# Mutating a minibinder against CsgC

The target is the curli assembly protein CsgC from Alcaligenaceae.

Target sequence: MNANVNLQVWLETVPDTHPSVVVPYVRSETDGVIQYQLKVSKRGFSGVSNLGQSGDVRVQAGQPAALSRFSLNIGKNDECTIELVLFNSQHPADTYHFDCPR

Starting binder: MDDLEERLRDAEFDGYQDPGGNVRLYLRYEGRPYLLEEWNEPIDPDRPSFNEEEQQEKARRLFAERYLNQ

Co-folded model of the target and the binder:
Amino acid sequence: MNANVNLQVWLETVPDTHPSVVVPYVRSETDGVIQYQLKVSKRGFSGVSNLGQSGDVRVQAGQPAALSRFSLNIGKNDECTIELVLFNSQHPADTYHFDCPR
Amino acid sequence: MDDLEERLRDAEFDGYQDPGGNVRLYLRYEGRPYLLEEWNEPIDPDRPSFNEEEQQEKARRLFAERYLNQ
């Protein structure tokens, strides 16, 4: 995948948190600042929730950097997705999609 | 009847935080967005910045208090 040449993106959950705390990470091959737009879309028994967050993160080559932390309460029948857009002035936006961790 | 949960069943919660840390909570009710709360909270990757369940419950309560007086 061409998107992984310069960036690796993944989610982790913090152990023993209820509701789950989710942390998106990025790892870059180069030092710099990466801008991001995060969107969480959840639909379920308690209704529809959309969360959005924009910011930037300073990265050091080869070092994972956390973008943010947020809590999600996801029921077994809920639909929940995370979209993460990463970009900077030298690279077009890369979009990553995840299912919400349970 | 407890009509609060029924009247808000189809409402949609929207929460946004911009790069400067400004947070805005909306509830979309009957197709219209209502701004319920706005504050500044810097993004800190070492601490949770959003708690979806708490913020949705708060937004529903604030909306009911301010707009559902009937």

All structures and binding outcomes here are computed predictions, not measurements.

## Helix 2 and the first strand

Is the E52R variant predicted to bind better than the starting design? No, it is predicted to bind worse. The binder's Glu52, in helix 2, forms a salt bridge with target Lys42, hydrogen-bonds to target Ser49 and Ser71, and rests against target Leu51 and Leu72. Arginine keeps no steady contact, probably because it brings positive charge to a site that already holds a lysine.

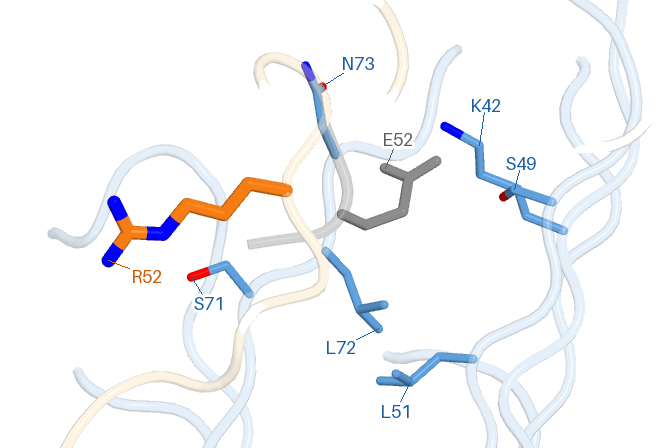
E52R near target Lys42, Ser49 and Ser71, with the old side chain gray, the new one orange and target residues blue. Only one of the repeated predictions is pictured each time, with dashes for its possible hydrogen bonds; the description keeps to bonds found in a majority of the models.

Should we expect E12D+P19N+D46Y to leave binding intact, or change it? It should leave predicted binding intact. On the binder's first strand, Asp12 keeps the contact with target Val48 and adds a hydrogen bond to its backbone. In the following loop, Asn19 hydrogen-bonds to target Ser54 and Asp56, while position 46 still only grazes target Arg69. Losses elsewhere, including the contact between binder Phe13 and target Leu51, may offset the gains.

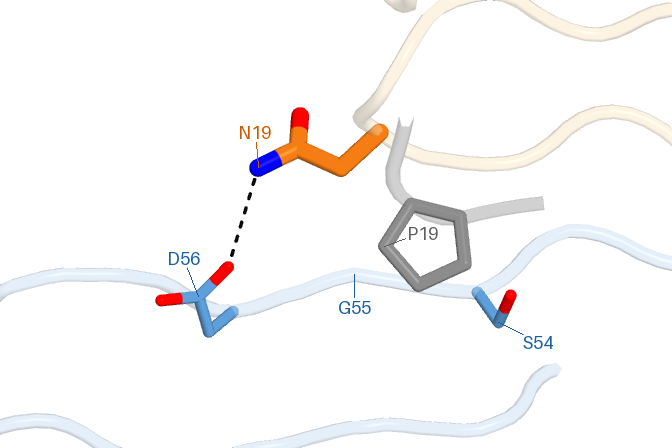
P19N beside target Ser54, Gly55 and Asp56.

Is a colleague right to think that Q17Y+D46E+S49H binds more poorly than the parent sequence, the best design so far? Yes, according to the prediction. Binder Tyr17 keeps the backbone pairing with target Gly52 and Ser54 but lacks the glutamine's hydrogen bond to target Gln53. In the binder's long loop, His49 adds contacts with target Ser68 and Arg69, and Glu46 stays peripheral. Binder Ile43 also leaves target Gln53, so disturbance there is a plausible cost, though no single mutation can be blamed.

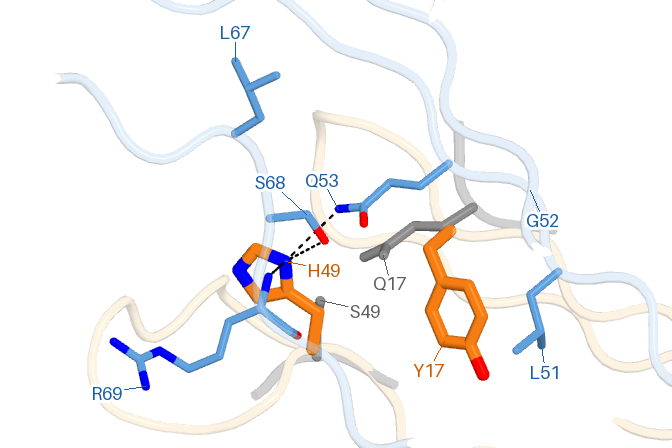
S49H and Q17Y around target Gln53, Ser68 and Arg69.

Does Y16I bring about stronger binding? No, predicted binding matches that of the parent sequence. The binder's Tyr16 lies against target Gly52, which isoleucine hardly reaches. With other contacts both gained and lost, the aromatic ring appears dispensable in this background.

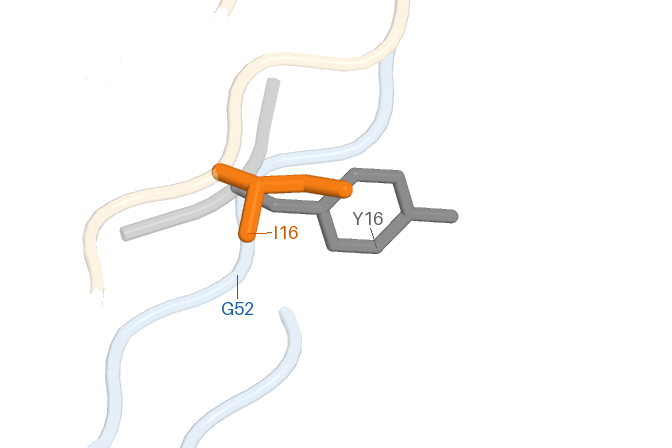
Y16I next to target Gly52.

## The long loop and its neighbors

Is P48I predicted to be the better binder? Yes, by a large margin. The binder's Pro48 touches target Val21, whereas isoleucine settles against target Arg69. Binder Pro45 also gains contact with target Ser68, and binder Glu52 gains a hydrogen bond to the backbone of target Asn73. A branched hydrophobic side chain, freed from proline's backbone constraint, may seat the whole loop better. P48I joins the parent sequence.

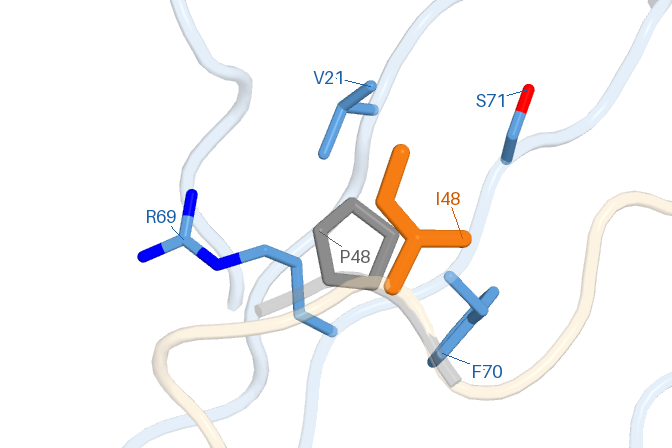
P48I among target Val21, Arg69, Phe70 and Ser71.

Would Y16W+I43P+E53D leave binding intact, or change it? The prediction is a change for the worse. Binder Trp16 still meets target Gly52, but Pro43 loses the isoleucine's contact with target Gln53. In helix 2, the shorter Asp53 keeps its hydrogen bond to target Asn73 but no longer reaches target Pro19. Either loss could contribute.

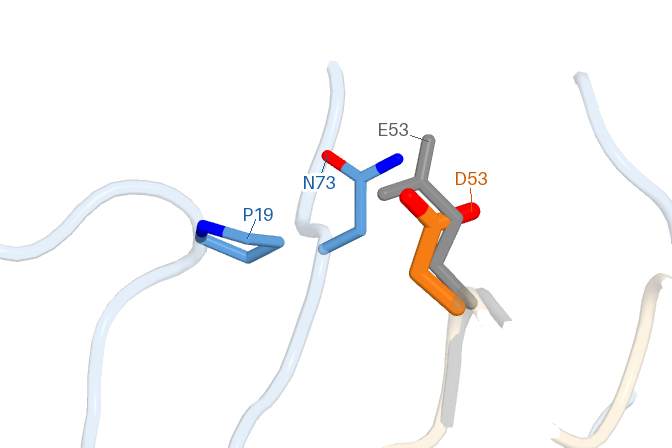
E53D near target Pro19 and Asn73.

Is it true that F50Y binds more poorly than the parent sequence? Yes, it is predicted to bind far more poorly. Like phenylalanine, the binder's Tyr50 touches target Leu51 and makes a backbone hydrogen bond with target Ser71, so its own contacts do not explain the drop. Binder Phe13, Tyr16 and Glu52 each lose a contact, suggesting that the added hydroxyl fits badly and unsettles the surrounding interface.

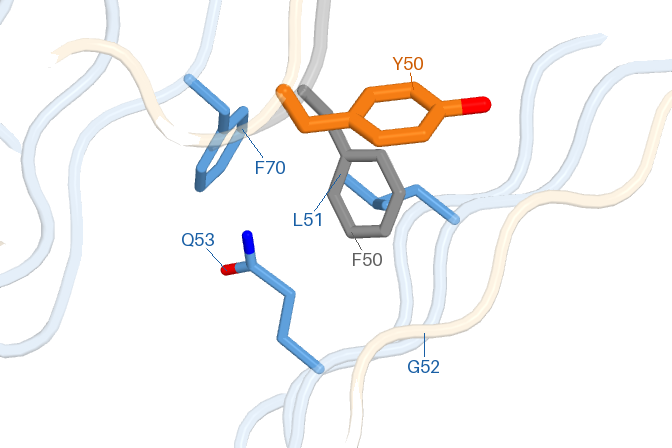
F50Y beside target Leu51, Gly52, Gln53 and Phe70.

Does D14T+G15A+F50L strengthen binding? Yes, stronger binding is predicted. Binder Thr14 rests against target Asn50 where aspartate made a hydrogen bond, and Ala15 preserves the backbone pairing with target Asn50 and Gly52. Binder Leu50 keeps the phenylalanine's contacts, while binder Phe13 and Tyr16 gain hydrogen bonds to target Asn50 and Ser54, respectively. Threonine and alanine may steady the strand, and leucine may fit more easily, but their effects cannot be separated. All three are carried forward.

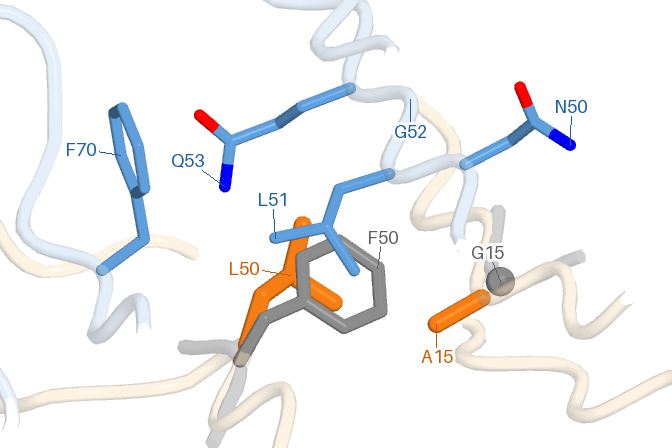
F50L and G15A near target Asn50, Leu51 and Gly52.

Is D44E+I48V+E52S predicted to bind better? No, it is predicted to be far worse, and the binder shifts on the target. Binder Ile48, which in the parent sequence spans target Val21, Arg69, Phe70 and Ser71, becomes a valine touching only target Leu51. Ser52 loses the salt bridge to target Lys42 and the surrounding hydrogen bonds, and Glu44 gives up a faint contact with target Arg69. Shrinking two well-connected side chains together probably explains the size of the loss.

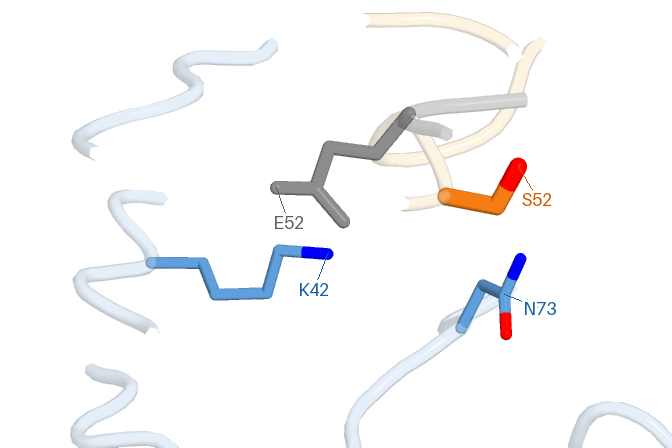
E52S with target Lys42 and Asn73, the old binder laid onto the new pose.

## Side chains along the rim

Should we expect T14S to change binding? No, the model leaves it intact. Without threonine's methyl group, binder position 14 only brushes target Asn50, and binder Phe13 loses one hydrogen bond to that residue. Neither interaction seems essential.

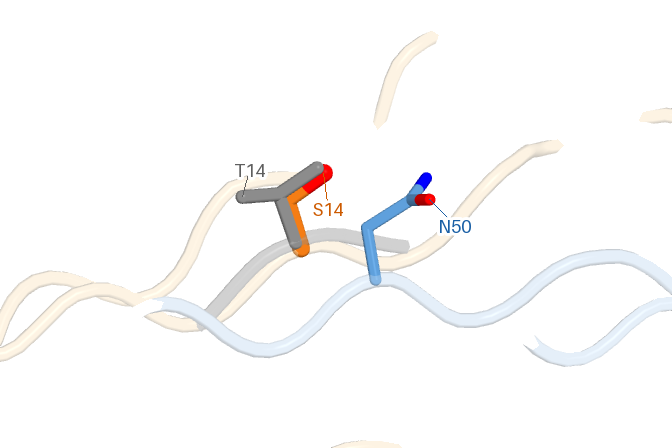
T14S beside target Asn50.

Would a colleague be right that D46W weakens binding? No, predicted binding is comparable. Tryptophan, like aspartate, makes only glancing contact with target Arg69, so this loop position seems to lie largely outside the interface. Binder Ser49 loses its hydrogen bonds to target Gln53 and Arg69, with no evident net cost.

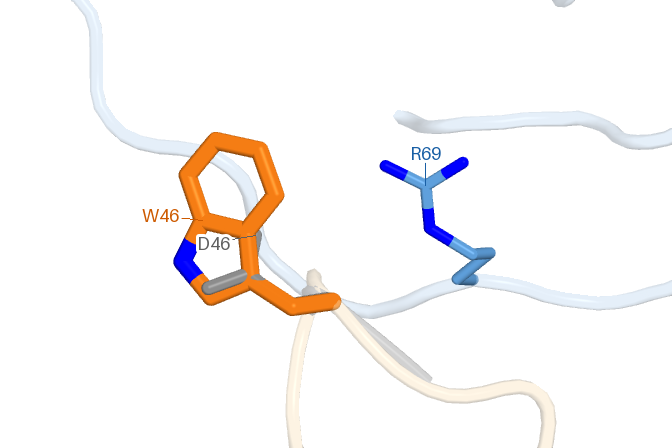
D46W near target Arg69.

Does R9A produce stronger binding? No, it is expected to match the parent sequence. The binder's Arg9, in a loop before the first strand, scarcely reaches target Gly47, so alanine has little to lose.

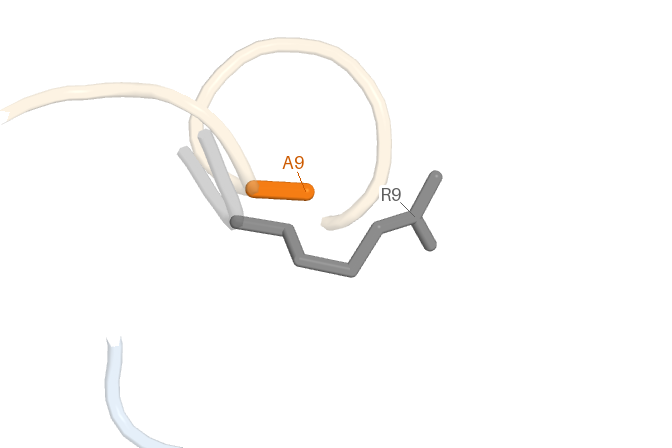
R9A, with no target residue close enough to be drawn.

## Around target Leu51 and Gln53

Is D44E+L50W+E52R predicted to be the better binder? No, it is predicted to be much worse. Binder Trp50 extends beyond target Leu51 to Gln53 and Phe70, while Glu44 has no steady contact. Binder Arg52 keeps a hydrogen bond to target Ser49 but sits close to the like-charged target Lys42. Repulsion in place of a salt bridge fits the result of E52R alone, although the bulky tryptophan may add to the damage.

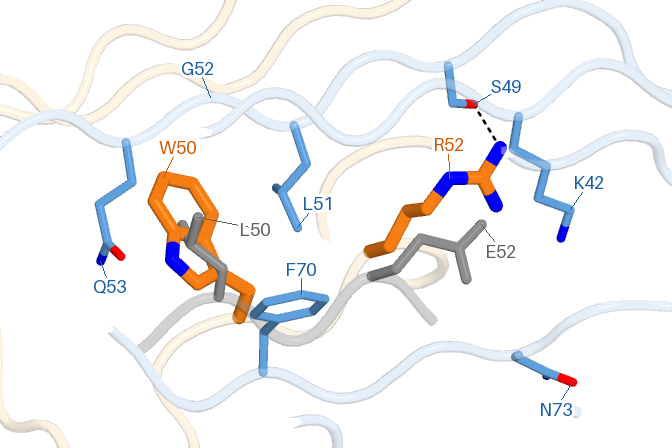
E52R and L50W near target Lys42, Ser49, Leu51, Gln53 and Phe70.

Will Q17N leave binding intact, or change it? It changes predicted binding for the worse. Binder Asn17 retains both the backbone pairing and a hydrogen bond to target Gln53, so the contacts offer little explanation. The shorter side chain may make that bond with poorer geometry, and asparagine generally suits strands less well than glutamine.

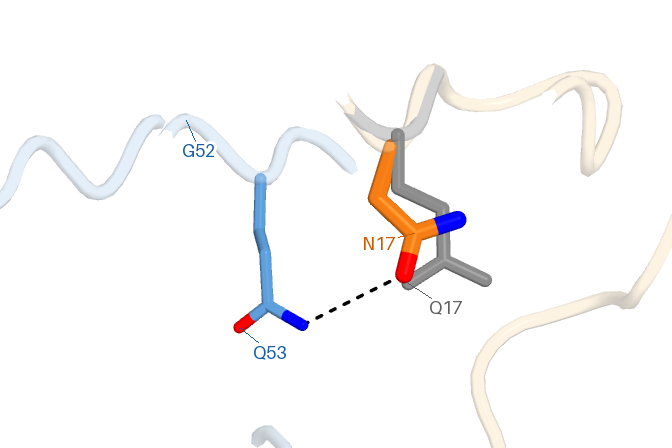
Q17N beside target Gly52 and Gln53.

Is it true that Y16R+P45K+L50Q binds more poorly than the parent sequence? Yes, the prediction agrees. Binder Arg16 loses the tyrosine's hydrogen bond to target Ser54 and most of its contact with target Gly52, and Lys45 loses touch with target Ser68. Binder Gln50 trades contact with target Leu51 for a hydrogen bond to the backbone of target Gly52. That may be a poor exchange at a hydrophobic spot, though all three mutations give something up.

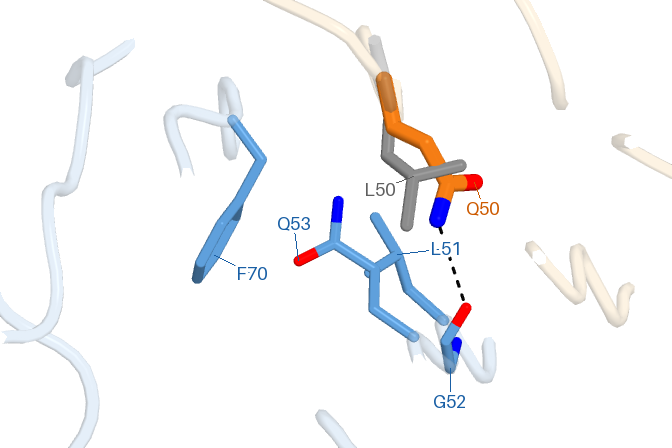
L50Q among target Leu51, Gly52, Gln53 and Phe70.

Does L50F+N51F+E52L bring about stronger binding? No, predicted binding weakens greatly. Binder Phe50 moves from target Leu51 to target Pro19, Phe51 loses the asparagine's contact with target Ser71, and Leu52 only skims the surface. Both of this segment's backbone hydrogen bonds to target Ser71 disappear, along with the salt bridge. Phenylalanine held its place at position 50 in earlier variants, so the mutations at 51 and 52 are the likelier cause.

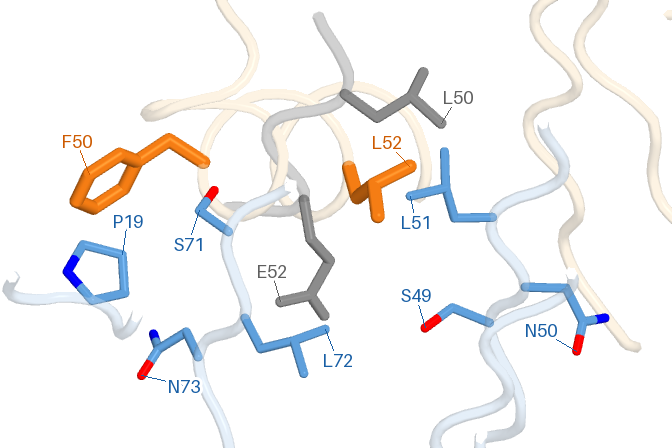
E52L and L50F near target Pro19, Ser49, Leu51 and Ser71.

## What CsgC wants from a binder

The best design carries D14T+G15A+P48I+F50L. It is predicted to bind far better than the starting design, with a confidently modeled interface.

Final binder: MDDLEERLRDAEFTAYQDPGGNVRLYLRYEGRPYLLEEWNEPIDPDRISLNEEEQQEKARRLFAERYLNQ

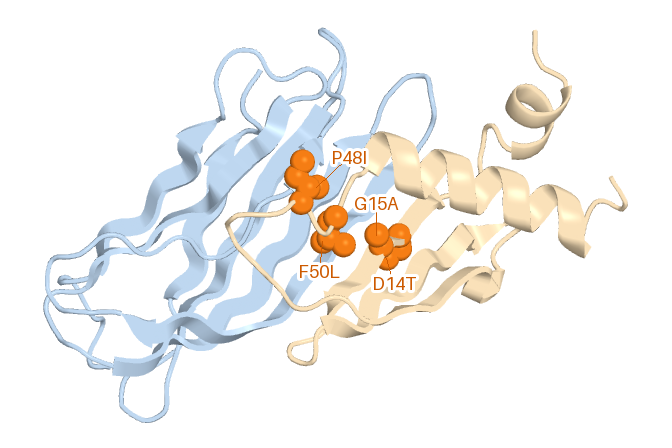
The final complex, with the target pale blue, the binder pale orange and side chains that differ from the start as orange spheres.

The predictions favor a binder strand whose residues 13, 15 and 17 pair through their backbones with target Val48, Asn50, Gly52 and Ser54. Glutamine is preferred at binder position 17, where it also hydrogen-bonds to target Gln53. Threonine and serine serve about equally at 14.

In the binder's long loop, they favor isoleucine over proline at 48, against target Val21 and Arg69 through Ser71, and a moderately sized nonpolar residue such as leucine at 50, against target Leu51. In helix 2, they favor glutamate at 52, facing target Lys42. Every variant that replaces it is predicted to bind worse.

Binder positions 9 and 46 appear tolerant, and extra bulk at 46 brings no predicted gain. The changes to avoid are positive charge or loss of the carboxylate at 52, tyrosine at 50 and asparagine at 17.